The target is the Legionella type IV secretion protein IcmL.

Target sequence: MKSLIKNLLFIVVFSINSSALYAANGNTRVIQWAQQTLMETLSVSYTSKPQDFVTVRKNYSLNAWSGITGFLGGNMQSIREKQLTLHPVLLPDTQILSTGLYSGMSYWIIRQSVAIDELNTKLTFTLTILGRSGAAGSPYIVQSLNILLNAL

Starting minibinder: MSEYDFEDLGDFTEYRPELNSPNPTPEILEEQIKITEEYYKYYKEEYEKLKEKGDNSEEAIKYLKDLLDWLEQSIYDDKVAKKQYEEKKAKQ

Predicted starting complex, target first:
């Protein structure tokens, strides 16, 4: 079901008038990608295995992946003991803090909060996202991230 | 037999906030490359040991191969990014 939605989104983007859409799509595309990446990463259950994350892991540098999986690993005992299935919720606070070009590489610094009621936790991410060129599997990468934790 | 869950991922995921800056510098990227190369070397050895024994699940072997491919791509991406940041800094 999620792959059908992603495929439909790519098809729609390629079918739309490109001139007006370039101006509107630049930040919208990277925001949607970042949000989907976070949601795929944080939708963890007590039955989750490392193999379930091989695809979404490709969206992260090692350091960024270590940061977000360090958070999840610290919670896995509780998730297993209580047999939780996490239902992350994007908060309506998405903000581009900075964007530009470094030597032909597009970058975005994006703030996004996610609430996870099962853990009584709000995560506020600051993501540094770089554009990729060529045949890489994703048009973007989370190069770095920072996580601020708060109780809900 | 290799078991890879979030607890195993946590074993190599010591979070280092000084490396995880939203504005990476060439120095931060160089250190990330070094760390990634160390993980690649470690998991390459584990992968070769697993293949040589011949009695491990194909799922575990595939997981390690996919991990090595991802680490190799990560090293390449970081090297490209570092070079581009160095070039931008030199042009200012």
């Amino acid at each position: 079901m999620k792959s059908l939605i992603k495929n439909l989104l790519f098809i729609v983007v390629f079918s739309i008038n490109s001139s007006a859409l370039y101006a509107a799509n630049g930040n919208t595309r990277v925001i949607q990608w970042a949000q989907q990446t976070l949601m795929e990463t944080l939708s963890v259950s007590y039955t989750s295995k490392p193999q379930d994350f091989v695809t979404v892991r490709k969206n992260y540098s090692l350091n960024a992946w270590s940061g977000i999986t360090g958070f999840l690993g610290g919670n896995m005992q509780s998730i297993r003991e209580k047999q939780l299935t996490l239902h992350p919720v994007l908060l309506p606070d998405t903000q581009i803090l900075s964007t530009g070009l470094y030597s032909g590489m597009s970058y975005w610094i994006i703030r996004q909060s996610v609430a996870i009621d099962e853990l009584n936790t709000k995560l506020t991410f600051t993501l540094t996202i770089l554009g990729r060129s060529g045949a890489a599997g994703s048009p973007y990468i989370v190069q770095s991230l920072n996580i601020l934790l708060n109780a809900l | 037999m290799s078991e890879y869950d979030f607890e195993d991922l946590g074993d190599f995921t010591e979070y280092r906030p000084e490396l995880n800056s939203p504005n990476p510098t060439p120095e931060i990227l160089e250190e990330q490359i070094k760390i990634t190369e160390e993980y690649y070397k470690y998991y390459k050895e584990e992968y070769e040991k697993l293949k040589e024994k011949g009695d491990n699940s194909e799922e575990a072997i595939k997981y390690l191969k996919d991990l090595l491919d991802w680490l190799e791509q990560s090293i390449y991406d970081d090297k490209v990014a570092k070079k581009q940041y160095e070039e931008k800094k030199a042009k200012q």

All structures and effects on binding here are computed predictions, not measurements.

Binder loop residue Ser21 makes a backbone hydrogen bond to target Ser144, and Ala81 in helix 2 touches target Met105. Does S21L/A81L make a better or a worse binder? A better one is predicted, and it becomes the parent sequence. Leu21 meets target Thr128 and Leu81 also reaches target Leu130, suggesting that one or both bury more nonpolar surface.

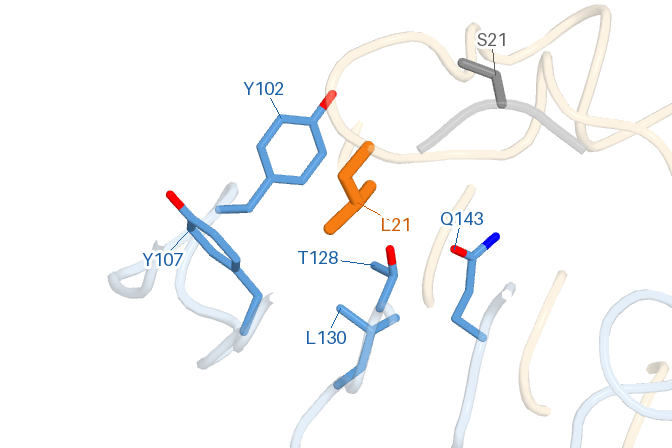
S21L near target Tyr102, Thr128 and Leu130, with the old side chain gray, the new orange and target residues blue. Throughout, dashed lines are the polar contacts of just the one model drawn; the text follows the consensus of the predictions, so the two can differ.

In binder helix 2, Trp70 lies against target Arg57, Lys58, Leu62 and Trp65 and hydrogen-bonds to the target backbone, while Tyr85 touches target Tyr102. Would W70D/Y85H be a step backward? No, the prediction is a standstill, and the parent stays. In a shifted pose, Asp70 forms salt bridges with target Arg57 and Lys58, and His85 bonds to target Ser103. These may offset lost aromatic packing.

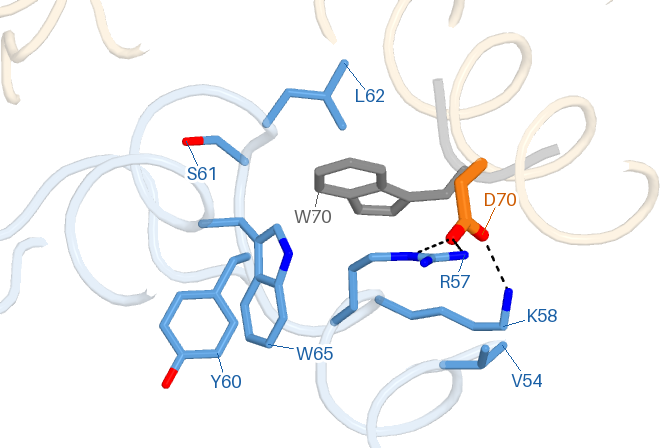
W70D beside target Arg57, Lys58 and Leu62.

Binder loop residue Arg16 makes a backbone hydrogen bond to target Asn63, and Leu71 in helix 2 grazes target Leu62. Which way, if any, would R16K/L71Q move predicted binding? Sharply downward. No reliable pose emerges, so contacts cannot explain the drop.

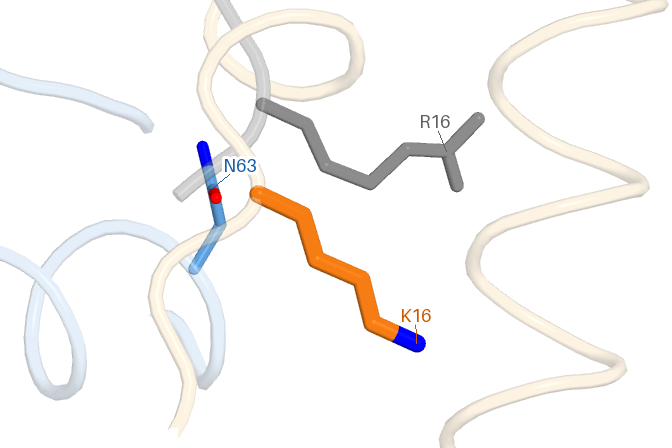
R16K overlaid on the earlier pose, near target Asn63.

Binder loop residue Leu9 touches target Pro50. In helix 2, Tyr63 covers target Pro50, Gln51 and Val54 and bonds to target Arg57, while Asp77 pairs with target Arg132. Is predicted binding with L9G/Y63Q/D77E tighter, looser or the same? Far looser. The binder cannot be placed with confidence, perhaps because two side chains covering target Pro50 are lost together.

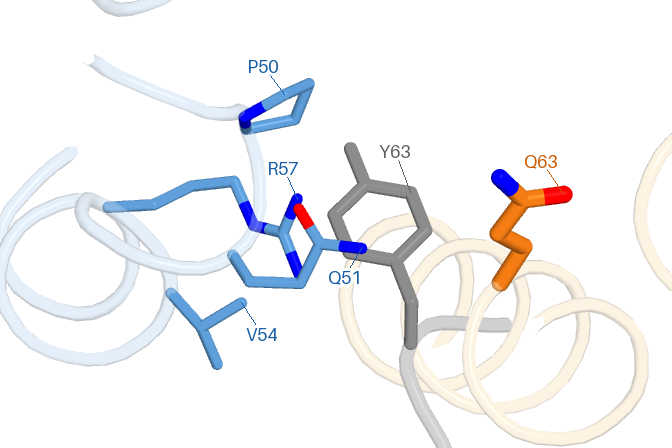
Y63Q overlaid on the earlier pose, near target Pro50, Val54 and Arg57.

Y63S/L81V shrinks that same tyrosine and binder Leu81, which touches target Met105 and Leu130. Does it retain, exceed or fall short of the parent's predicted binding? It falls far short. Ser63 holds no lasting contact and Val81 only brushes its partners, so bulk probably matters at one or both sites.

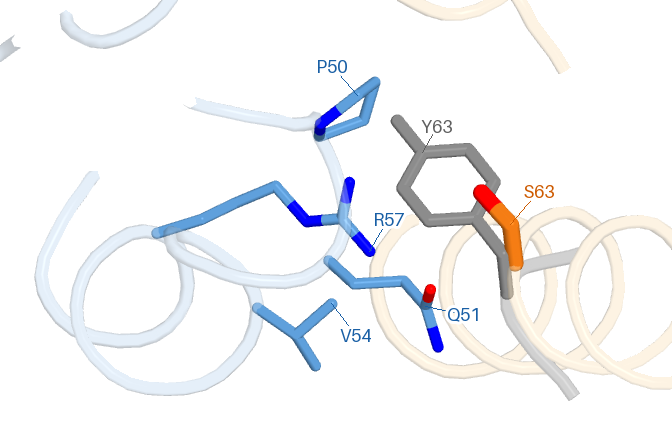
Y63S opposite target Pro50, Gln51, Val54 and Arg57.

In the parent's loop, Glu7 has no stable partner, while Tyr15 touches target Asn63 and Gly67 and bonds to target Leu145's backbone. Gln32 in helix 1 skims target Leu62 and Asn63. Does E7D/Y15G/Q32H give the target a stronger partner? No, a weaker one is predicted. The pose shifts, and His32 settles against both target residues, but Gly15 loses contact. The missing ring is a plausible cause.

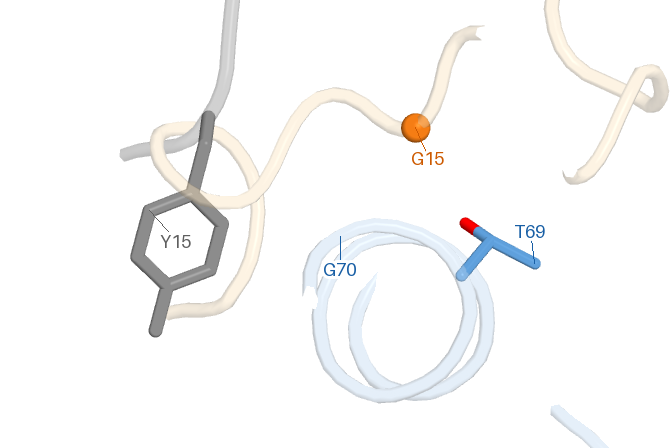
Y15G near target Thr69 and Gly70.

Binder loop residue Phe6 nestles against target Phe53, Leu72 and Met76. Does F6W make a better or a worse binder? Neither; predicted binding is comparable, and the parent stays. Trp6 trades target Leu72 for Thr69, suggesting that this patch accepts either aromatic.

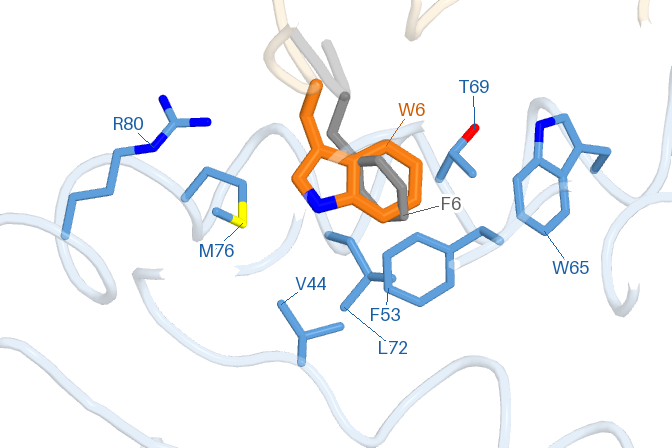
F6W among target Phe53, Thr69, Leu72 and Met76.

On the binder's helices, Thr36 touches target Leu62, Asp66 touches target Val54, and Asp77 pairs with target Arg132. Would T36W/D66E/D77W be a step backward? Yes, predicted binding worsens greatly. There is no dependable pose, so crowding by tryptophans and a lost salt bridge are only possible explanations.

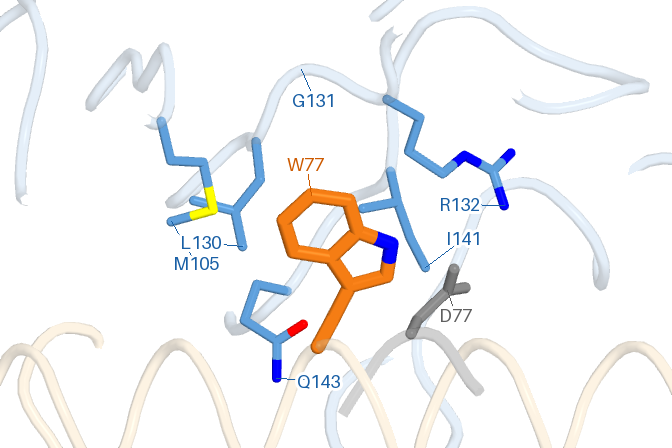
D77W near target Arg132, Ile141 and Gln143.

R16T changes only binder Arg16, with its backbone bond to target Asn63. In what direction, if any, does predicted binding move? Downward. Thr16 merely grazes that asparagine, and binder Tyr4 and Thr13 lose contacts, so arginine may help position the loop.

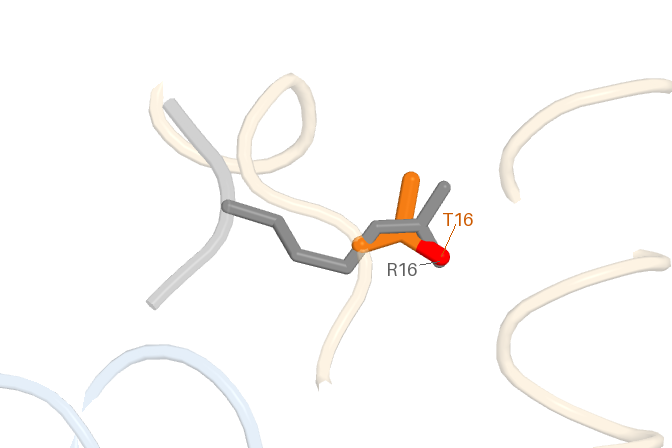
R16T, with no target residue close enough to draw.

Near the end of binder helix 2, Tyr85 rests on target Tyr102. Is predicted binding with Y85L tighter, looser or the same? Tighter, and this variant becomes the parent sequence. Leu85 keeps the contact, while binder Leu9 gains target Trp65 and binder Leu21 a backbone bond to target Gln143. The smaller nonpolar side chain may let the binder seat better.

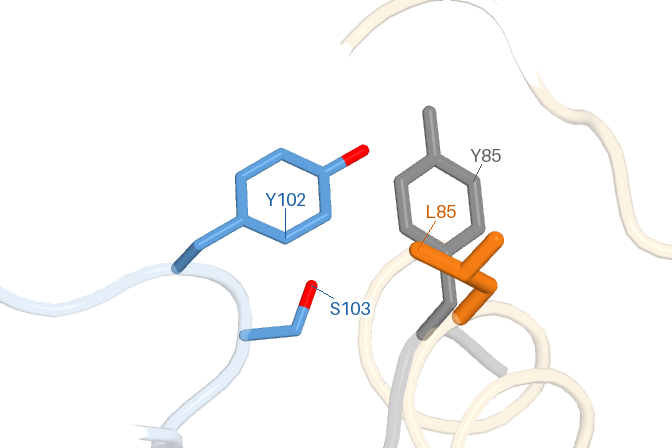
Y85L beside target Tyr102 and Ser103.

Binder Leu21 now touches target Tyr102, Thr128, Leu130 and Gln143. Does L21P retain, exceed or fall short of the parent's predicted binding? It retains it, but is not kept. Pro21 makes a backbone bond to target Ser144, and new loop contacts with target Ser66 may compensate for lost packing.

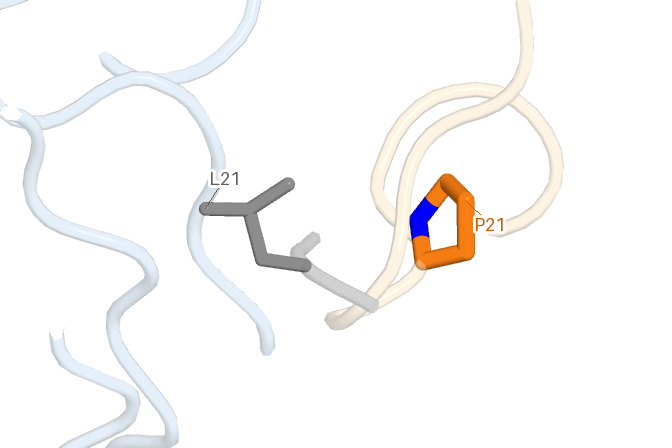
L21P, with no target residue within drawing range.

In the binder loop, Tyr4 touches target Pro50, and Leu9 lies against target Pro50, Phe53, Trp65 and Thr69. Binder Gln32 skims target Leu62. Does Y4W/L9Y/Q32I give the target a stronger partner? No, a much weaker one is predicted. The pose shifts and Ile32 reaches target Asn63, but Trp4 and Tyr9 find no stable partners and binder Phe6 loses contacts. The larger rings may dislodge the loop.

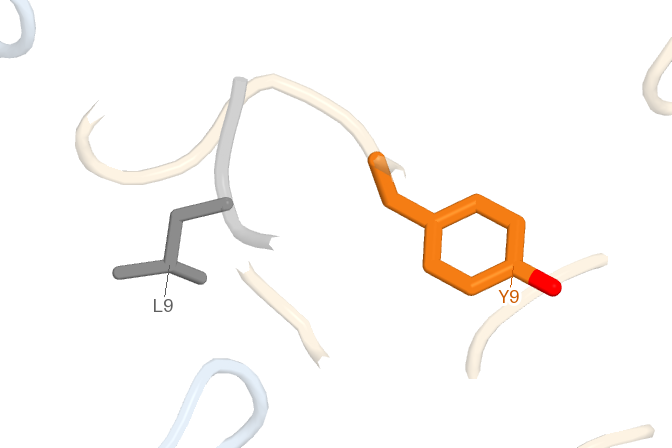
L9Y, with no target residue near enough to show.

Binder loop residue Asp5 forms a salt bridge with target Arg80. Does D5T make a better or a worse binder? Neither, by prediction, and the parent stays. Thr5 just brushes target Pro50, so that bridge appears dispensable.

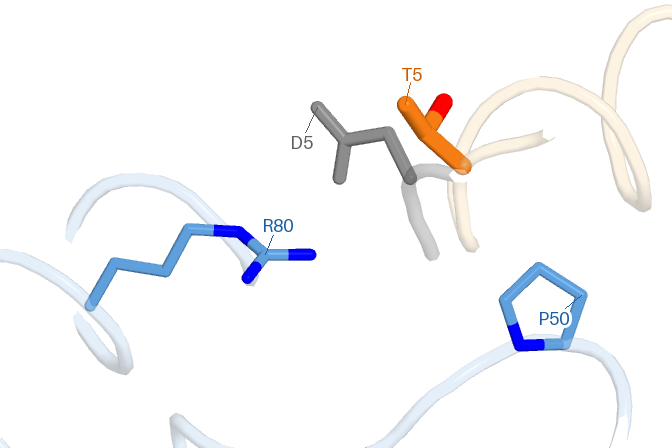
D5T near target Pro50 and Arg80.

L21P/L71I again removes the binder leucine beside target Thr128 and also alters binder Leu71, which skims target Leu62. Would this be a step backward? No, predicted binding stands still, and the parent remains. Pro21 again bonds to target Ser144, and Ile71 sits against target Leu62, apparently a tolerable nonpolar swap here.

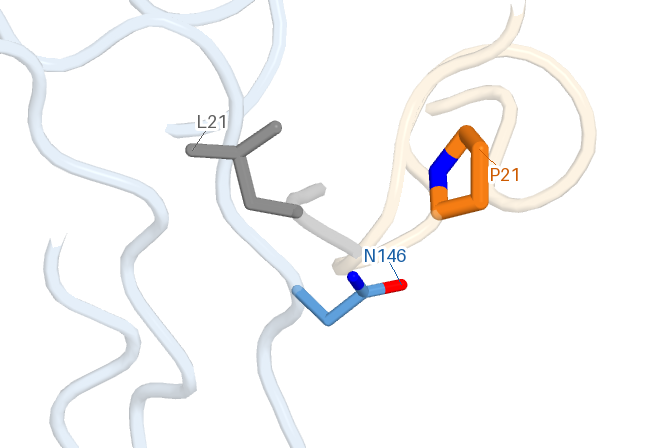
L21P near target Asn146.

Binder loop residue Glu3 has no lasting contact, Trp70 bonds to the backbone of target Arg57 and Tyr60, and Leu71 grazes target Leu62. Which way, if any, does E3D/W70F/L71I move predicted binding? Downward. Phe70 keeps tryptophan's packing partners but cannot make its hydrogen bonds, and neither Asp3 nor Ile71 holds the target. The lost bonds may contribute when too little replaces them.

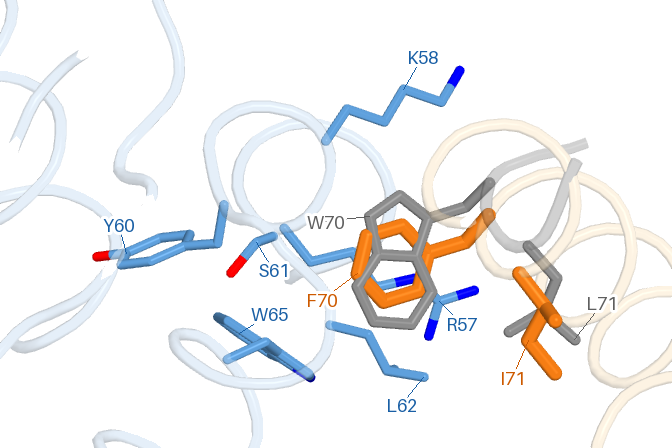
W70F and L71I near target Arg57, Lys58, Leu62 and Trp65.

Binder Tyr39 in helix 1 has no stable target partner, Asp66 touches target Val54, and Trp70 retains its packing and bonds. Is predicted binding with Y39K/D66E/W70F tighter, looser or the same? Tighter, and this becomes the parent sequence. Lys39 stays unengaged and Phe70 keeps the packing, while Glu66 adds a salt bridge to target Lys58 and a backbone bond to target Arg57. Glutamate's longer reach may outweigh the lost tryptophan bonds, though no variant isolates it.

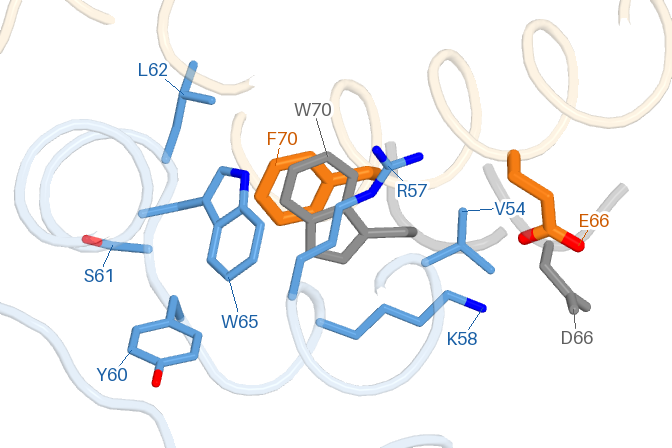
W70F and D66E beside target Val54, Arg57, Lys58 and Leu62.

In the binder loop, Asp5 pairs with target Arg80, Glu14 brushes target Asn63, and Arg16's backbone bonds to that asparagine. Does D5N/E14M/R16I retain, exceed or fall short of the parent's predicted binding? It falls far short. In a shifted pose, Asn5 loses contact while Met14 and Ile16 settle on target Leu62. These nonpolar side chains may pull the loop out of register.

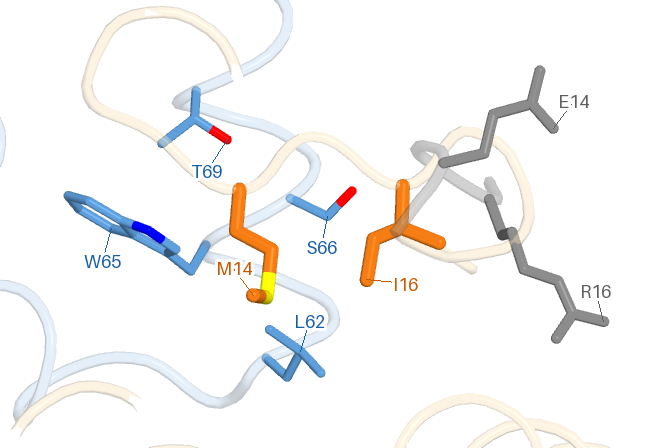
E14M and R16I near target Leu62, Ser66 and Thr69.

Binder Leu21 and Pro22 both touch target Tyr102, and Phe70 lies against target Arg57, Lys58, Leu62 and Trp65. Does L21P/P22L/F70Y give the target a stronger partner? No, a far weaker one is predicted. Pro21 and Leu22 only graze the target, while Tyr70 gains bonds to the target backbone but loses target Trp65. Since L21P was tolerated earlier, the other mutations or the combination are likelier causes.

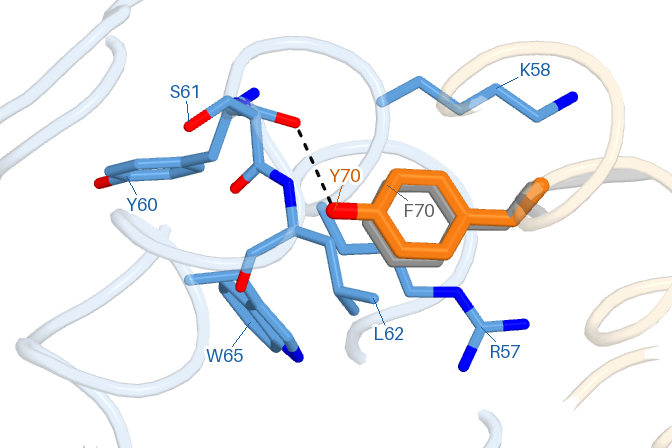
F70Y near target Tyr60, Ser61, Leu62 and Trp65.

The best design carries S21L/Y39K/D66E/W70F/A81L/Y85L and is predicted to bind far better than the start.

Final sequence: MSEYDFEDLGDFTEYRPELNLPNPTPEILEEQIKITEEKYKYYKEEYEKLKEKGDNSEEAIKYLKELLDFLEQSIYDDKVLKKQLEEKKAKQ

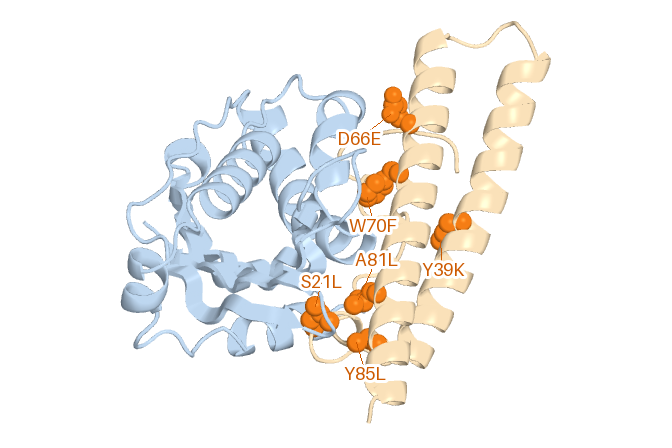
The final complex, with the target pale blue, the binder pale orange and the mutated side chains as orange spheres.

The predictions favor a binder whose helix 2 presents Tyr63 to target Pro50 and Val54, and Phe70 to target Leu62 and Trp65. Acidic Glu66 and Asp77 complement target Lys58 and Arg132, while binder leucines 21, 81 and 85 cover the patch around target Tyr102, Met105 and Leu130. In the binder loop, they favor an aromatic at 6 against target Phe53 and Met76, leucine at 9, and Tyr15 and Arg16 beside target Asn63.

They argue against replacing binder Arg16. On the less certain evidence of combined mutations, they also disfavor shrinking Tyr15, Tyr63 or Leu81, putting glycine or tyrosine at 9, and placing tryptophans at 36 and 77.